Mutational series of a nanobody against barrier-to-autointegration factor-like protein

Target, barrier-to-autointegration factor-like protein from Percomorphaceae: MAGFLLFHRPSSQRGPSCSSRCFPGLSMSSTTQKHRDFVGEPMGDKSVTALSGIGATLGEKLRQQGFDKAYVVLGQFLLLKKDPEMFSEWLKDASGANGRQAAVCTQCLREWSDAFL

Starting nanobody, numbered sequentially along the chain: EVQLVESGGGLVQPGGSLTLSCAASGFSISSYDMAWYRQAPGKKRELVAGISSGGGTEYMDSVKGRFTISRDNAKNSVYLQMNSLRAEDTAVYYCATVYFEGGNPRAVWGQGTLVTVSS

Backbone model:
């Protein structure tokens, strides 16, 4: 799928800023610092590689398709009604992620959305 | 209340045509990308066509040349013109977007409209 239909935030919308209140939440499905850093604050315009489970290789594949920001990937997760199986399959198809990487990213987005949406 | 409402579905013969409409309320579509998805029984929901806020369009391969997505920002509506319909196009069709409020995304789906292509 080409990258132009990515449901980017309209220019008139401003994302929440990180503040001192963005400490790690109580949802502790992962103990990695990357995961805790992501779920502990509003995502703003963070790169797709800020998502737990998405490293440089997967991030570049996603960015090449226009999924350059974490919130764009969150949009896909929400459109799939937070269904972990459907989102994981989407992510594998879009990026080549393996099952572990997809599961980690799915949980990261679930925890973030539970805390902030 | 932010809402999308589809209409125009129905029973049609193979080779026939239908136009689906998606009316948005509670927000202006002018700054938003809009999309049509479909879901056939027992299958995963799939992106059919999308139209960006700037008017750029994208289609899944199997519908290219047969389906045309368009938008009318003045009527706050998105359309899907479906021509040369095939049995494989039978599905519930959904209009969708990702709406932003206070910078946070929220998925918005319509209720769906059924398209049945049968002899």
């Amino acid at each position: 799928m080409a990258g132009f239909l990515l449901f980017h935030r309209p220019s008139s919308q401003r994302g929440p800023s990180c503040s001192s209140r963005c400490f790690p939440g109580l949802s502790m499905s992962s103990t990695t610092q990357k995961h805790r850093d992501f779920v502990g604050e509003p995502m703003g315009d963070k790169s797709v590689t800020a998502l737990s489970g998405i490293g440089a290789t997967l991030g570049e594949k996603l960015r090449q398709q226009g999924f350059d920001k974490a919130y764009v990937v969150l949009g896909q997760f929400l459109l799939l009604k937070k269904d972990p199986e459907m989102f994981s399959e989407w992510l594998k198809d879009a990026s080549g992620a393996n099952g572990r990487q997809a599961a980690v990213c799915t949980q990261c987005l679930r925890e973030w959305s539970d805390a902030f949406l | 209340e932010v809402q999308l409402v589809e209409s125009g579905g129905g029973l049609v013969q193979p080779g026939g045509s239908l136009t689906l409409s998606c009316a948005a309320s509670g927000f202006s579509i002018s700054s938003y990308d809009m999309a049509w998805y479909r879901q056939a029984p027992g299958k995963k929901r799939e992106l059919v066509a999308g139209i960006s806020s700037g008017g750029g369009t994208e289609y899944m391969d199997s519908v290219k040349g047969r389906f045309t997505i368009s938008r009318d920002n003045a009527k706050n509506s998105v359309y899907l013109q479906m021509n040369s319909l095939r049995a494989e196009d039978t599905a519930v069709y959904y209009c969708a977007t990702v709406y932003f409020e206070g910078g946070n995304p929220r998925a918005v789906w319509g209720q769906g409209t059924l398209v049945t292509v049968s002899s």

All structures and binding outcomes described here come from computation rather than experiment.

Next to the parent sequence, the E58I mutant is predicted to bind the target less well. In the parent, E58 of CDR2 lies against target M1 and F4. The mutant cannot be placed reliably, so its contacts are unknown, but a branched, nonpolar isoleucine appears to be a poor substitute for the flexible, polar glutamate despite these hydrophobic neighbours.

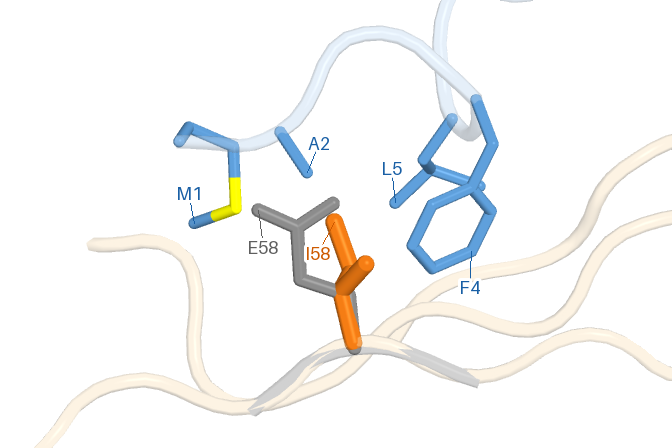
E58I is overlaid on the parent pose near target M1, F4 and L5, with the old side chain gray, the new one orange and target residues blue. Throughout, dashed lines are the polar contacts of just the one model drawn; only those that persist from model to model count as bonds in the text.

When E101T/A107F is applied to CDR3, predicted binding weakens greatly. Parent E101 only grazes target Q13, whereas A107 sits against target L78 and L79. No dependable complex emerges for the mutant. A phenyl ring may be too large for the alanine site, although the two mutations are not tested separately.

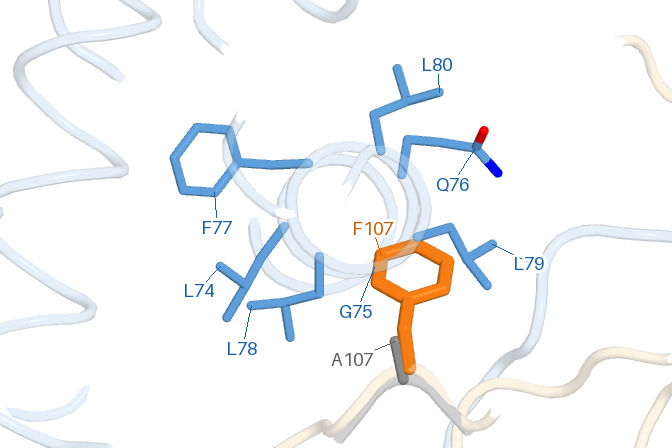
A107F is overlaid on the parent pose beside target residues L74 to L80.

The CDR3 mutant V98L/N104T has a much lower predicted affinity than the parent sequence. V98 normally meets target F7, G75 and L79, where a loop and a helix come together, and N104 touches target L117. The new contacts are uncertain. The longer leucine could crowd this junction, but a cost from N104T cannot be excluded.

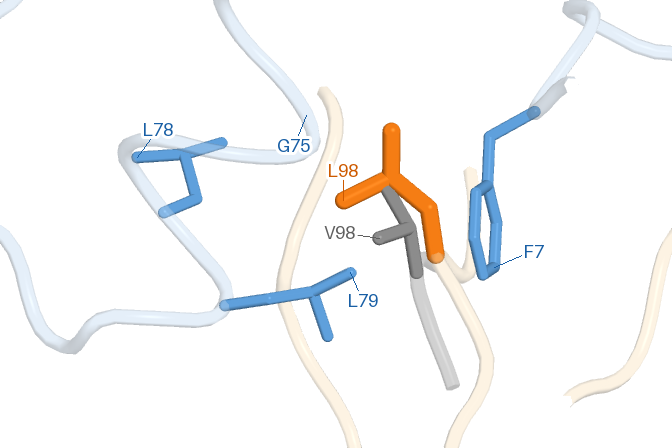
V98L is shown with target F7, G75, L78 and L79.

Modelling suggests that G50I severely hinders recognition of the target. G50 of CDR2 makes only marginal contact with target L5, and the mutant has no well-defined binding mode. Glycine probably leaves room for the target loop that an isoleucine side chain would take away.

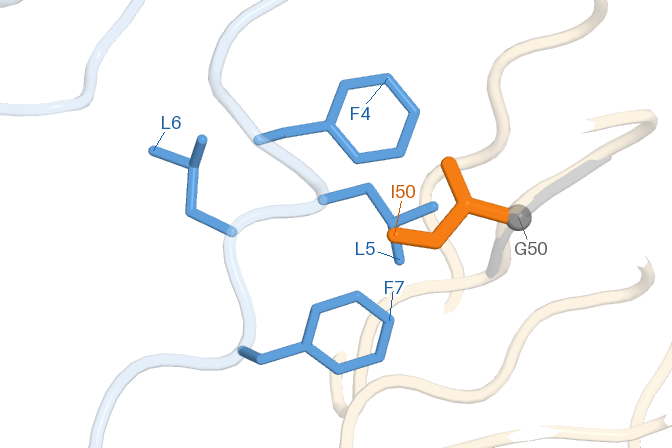
G50I is superposed on the parent pose next to target F4 to F7.

Compared with the parent sequence, the CDR1 mutant D33Y/A35V is expected to bind less well. D33 rests against target L5 and F7 and hydrogen bonds to the F7 backbone, while A35 just reaches the same two residues. The mutant's position is unresolved. Losing the compact carboxylate may break that hydrogen bond, and added bulk at either site may also contribute.

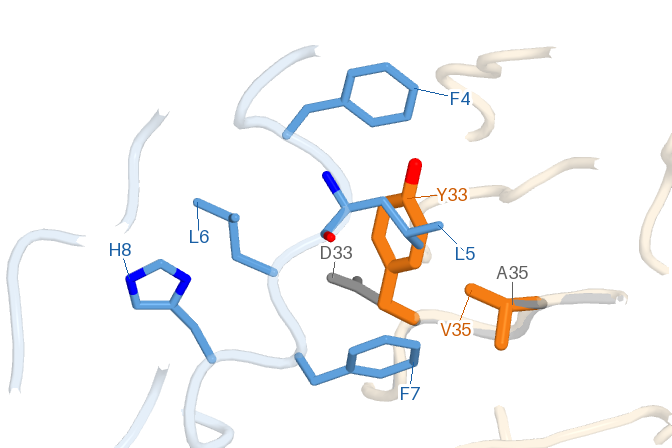
D33Y/A35V is overlaid on the parent pose along target F4 to H8.

With Y32F/F100I, modelled binding weakens sharply. Y32 of CDR1 contacts target P10, and F100 of CDR3 spreads across target H8, R9, P10, Q13 and Y71. Neither replacement can be located with confidence. Removing the broad aromatic face at position 100 is a plausible cause, though the Y32 hydroxyl is lost at the same time.

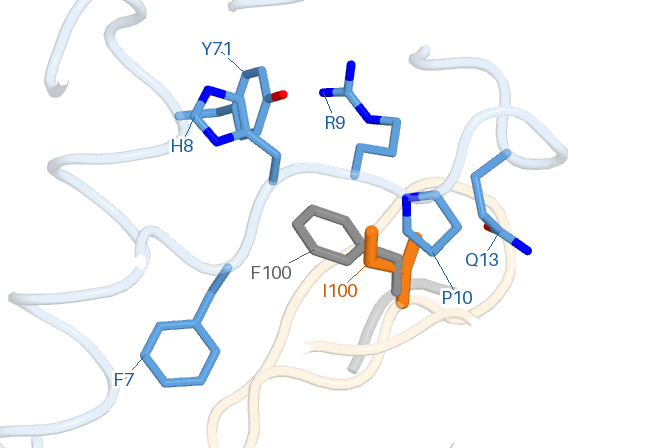
F100I is superposed on the parent pose among target H8, R9, P10, Q13 and Y71.

Computed affinity is lower for E101R than for the parent sequence. The CDR3 glutamate merely brushes target Q13, and the mutant yields no trustworthy structure. The mutation reverses a charge, but the contacts do not explain the loss.

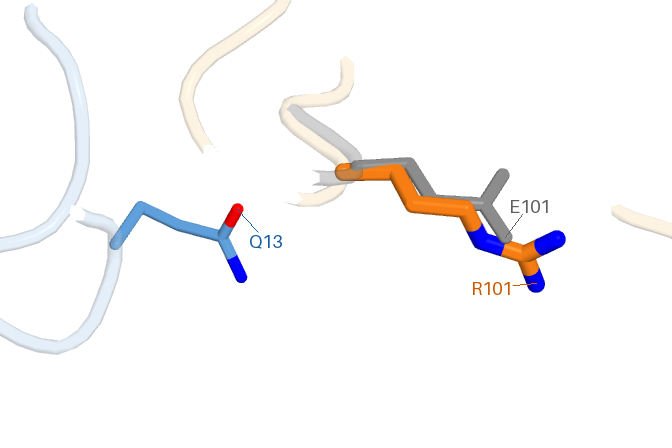
E101R is overlaid on the parent pose near target Q13.

The model indicates that A35L strongly impairs recognition. A35 lies just within reach of target L5 and F7, which could suggest space for a larger hydrophobic group, yet the leucine mutant finds no reliable fit. Together with the earlier mutant carrying A35V, this suggests that the position has little spare room.

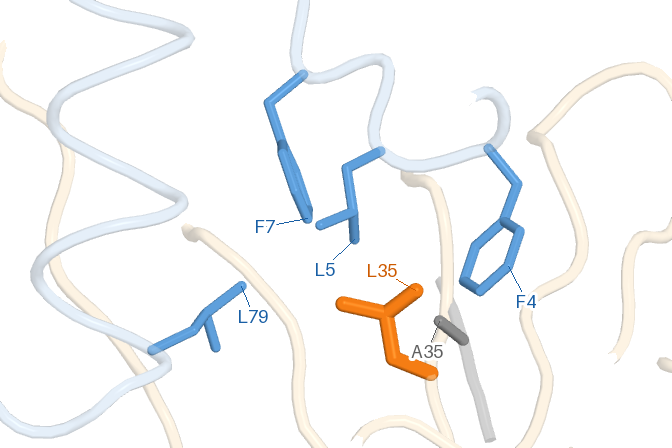
A35L is shown with target F4, L5, F7 and L79.

Relative to the parent sequence, Y32M is predicted to bind far more weakly. The tyrosine lies against target P10, while the placement of methionine is undetermined. Aromatic rings stack favorably on proline, and a flexible thioether may neither reproduce this contact nor support CDR1 in the same way.

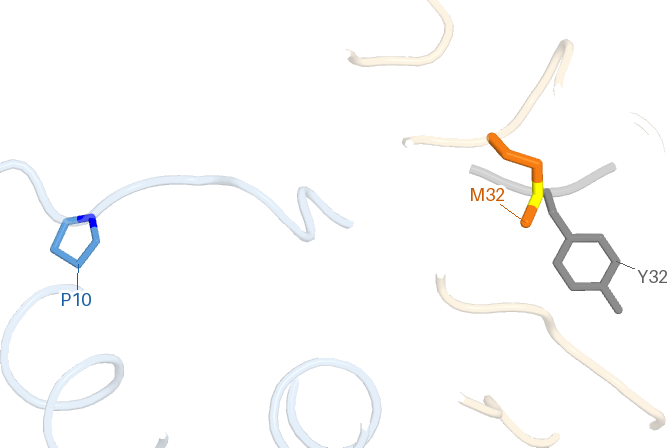
Y32M is shown beside target P10.

When S31N/G103Y is applied, predicted binding strengthens greatly. In CDR1, N31 touches target P10 just as serine does. In CDR3, the backbone hydrogen bonds from G103 to target R9 and Q13 give way to packing of Y103 against target G44, D45 and Y71. Elsewhere, binder D33 gains contact with target L6, framework Y37 meets target L79, and framework K44 forms a salt bridge with target D83. Binder F100 loses target P10 and Q13, and binder P105 loses target L78. The surface newly covered by tyrosine is a plausible source of the gain, but neither mutation is isolated. Both are carried forward in the new parent sequence.

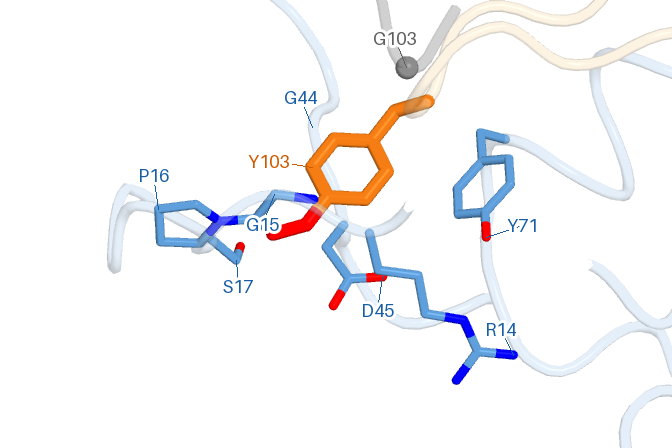
G103Y is shown with target R14 to S17, G44, D45 and Y71.

S52D has a far lower computed affinity than this parent sequence. S52 of CDR2 sits at the edge of target F4, and the mutant cannot be positioned dependably. A carboxylate is costly to strip of water, which may make it unsuitable beside this nonpolar stretch of the target.

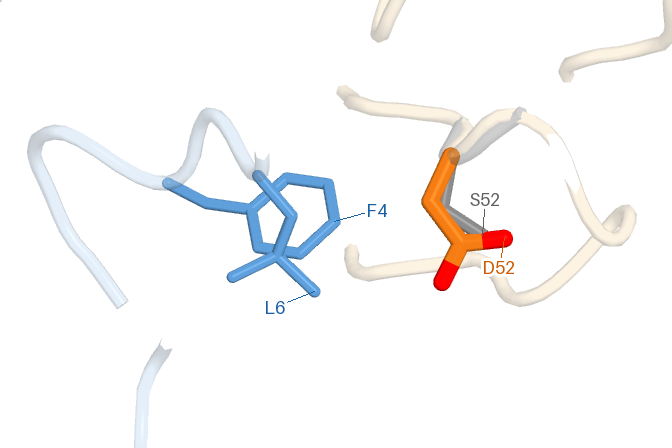
S52D is overlaid on the parent pose near target F4 and L6.

Modelling suggests that F100Y enhances recognition of the target. In the current parent, F100 contacts target F7, R9, Y71 and V72. Y100 keeps target R9 and Y71, packs against H8 rather than V72, and forms a hydrogen bond to the F7 backbone. The hydroxyl appears to add a polar anchor while the ring preserves aromatic packing. F100Y joins S31N/G103Y in the parent sequence.

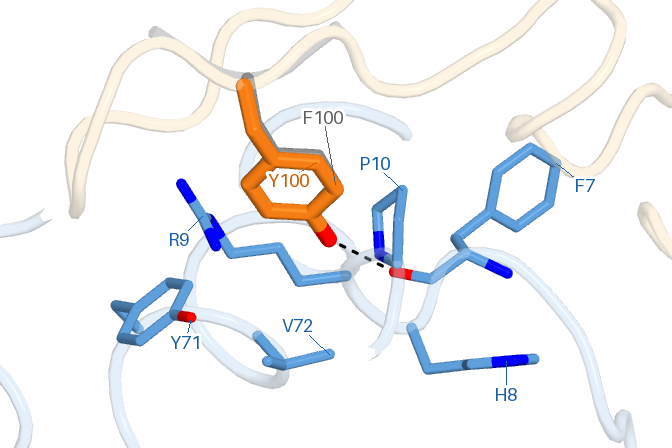
F100Y is shown with target F7 to P10, Y71 and V72.

Next to the updated parent sequence, Y100R/G102Y is expected to bind much less well. It removes the tyrosine that bonds to target F7 and lies against H8, R9 and Y71, along with a glycine whose backbone bonds to target R9. The resulting interface is uncertain. Arginine may be a poor replacement for the ring, and a side chain at position 102 may distort CDR3.

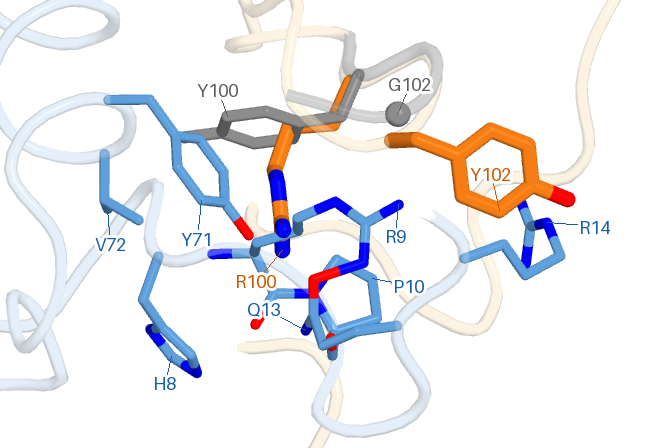
Y100R/G102Y is superposed on the parent pose near target H8, R9, Q13 and Y71.

With Y59F, binding is predicted to remain about the same. Neither residue at this CDR2 position makes a persistent target contact, consistent with a dispensable hydroxyl. Contacts from binder L47 to target F4 and from binder Y100 to target H8 disappear without evident cost. The parent sequence keeps Y59.

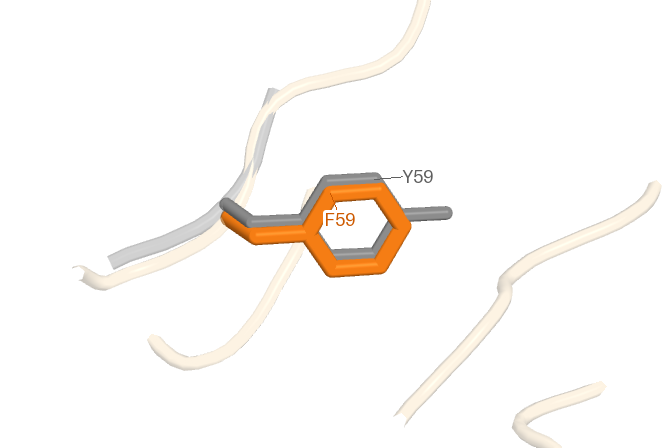
Y59F is shown with no target residue close enough to be drawn.

Predicted affinity falls steeply with Y100V/Y103R. Both parent tyrosines lie against target Y71, with Y100 also engaging target F7 to R9 and Y103 covering target G44 and D45. Although arginine could in principle pair with D45, no reliable complex supports this. The loss of aromatic packing probably matters, but its share at each site is unknown.

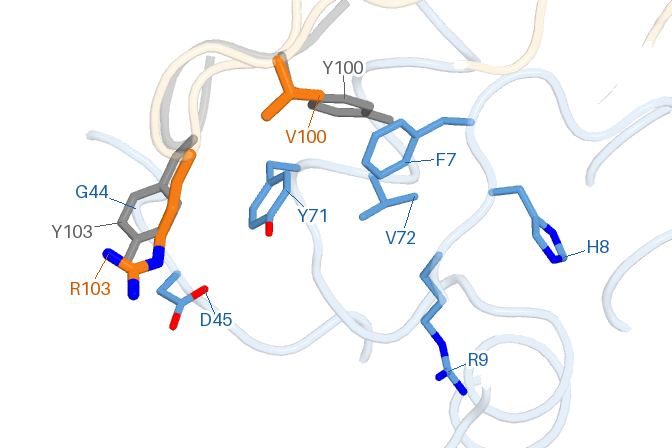
Y100V/Y103R is shown with target F7 to R9, G44, D45 and Y71.

According to the model, A107L greatly hinders recognition. The alanine methyl group sits against L78 and L79 of the target helix, and the leucine mutant has no well-determined orientation. As with the mutant containing A107F, the likely explanation is that a large side chain does not fit, even though its hydrophobic character matches the surface.

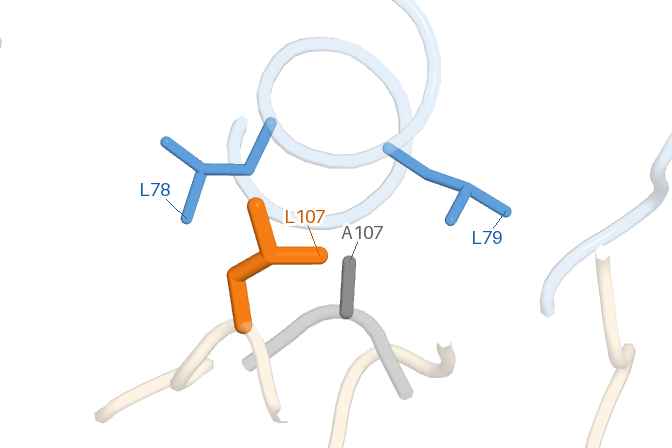
A107L is shown against target L78 and L79.

Compared with the parent sequence, E58V/P105Q is predicted to bind much more weakly. In this parent, E58 contacts target F4 and hydrogen bonds to the backbone of target L5, while P105 of CDR3 rests on target L74 and G75. The mutant contacts cannot be assigned. Valine, like the earlier isoleucine, has no polar side-chain group for such a bond, and glutamine replaces a rigid nonpolar ring with a flexible polar chain. Either change could be responsible.

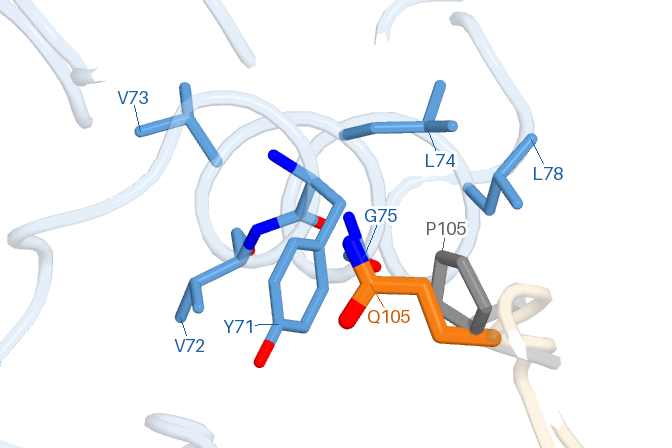
P105Q is overlaid on the parent pose beside target Y71 to G75 and L78.

The best design of the series carries S31N/F100Y/G103Y. It is predicted to bind far better than the starting nanobody, and its interface is modelled with confidence.

Final nanobody: EVQLVESGGGLVQPGGSLTLSCAASGFSISNYDMAWYRQAPGKKRELVAGISSGGGTEYMDSVKGRFTISRDNAKNSVYLQMNSLRAEDTAVYYCATVYYEGYNPRAVWGQGTLVTVSS

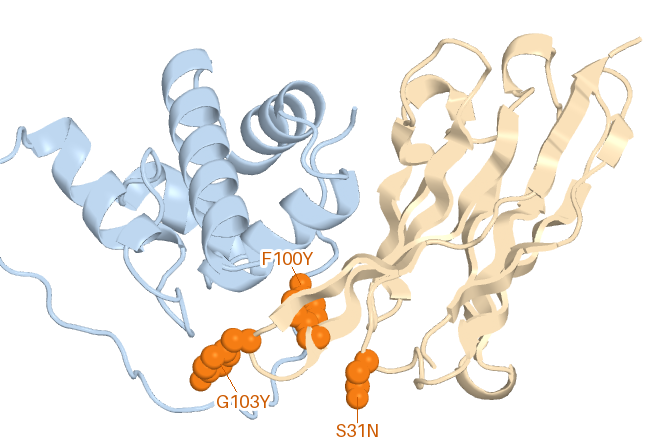
The final complex is shown with the target pale blue, the binder pale orange and the S31N/F100Y/G103Y side chains as orange spheres.

The predictions favor a binder that holds both the target loop from F4 to P10 and the helix from Y71 to L80. Along the loop, they favor side chains that hydrogen bond to the target backbone, with binder D33 and Y100 engaging F7 and binder E58 engaging L5. Tyrosines at binder positions 100 and 103 both meet target Y71, although the benefit of Y103 is seen only together with N31. Along the helix, compact nonpolar residues are preferred, with binder V98, P105 and A107 covering target L74, G75, L78 and L79. Framework Y37 and W109 add packing on target L79, and framework K44 pairs with target D83 and E85, though these binder positions are not varied.

The predictions also favor keeping an aromatic residue at binder position 32. They disfavor added bulk at binder positions 35, 50 and 107, aspartate at 52, a branched hydrophobic residue at 58 and arginine at 101. Every mutant lacking a ring at position 100 also fares poorly, though each carries a second mutation. A nonpolar patch on this target is therefore not in itself a reason to enlarge the side chain facing it.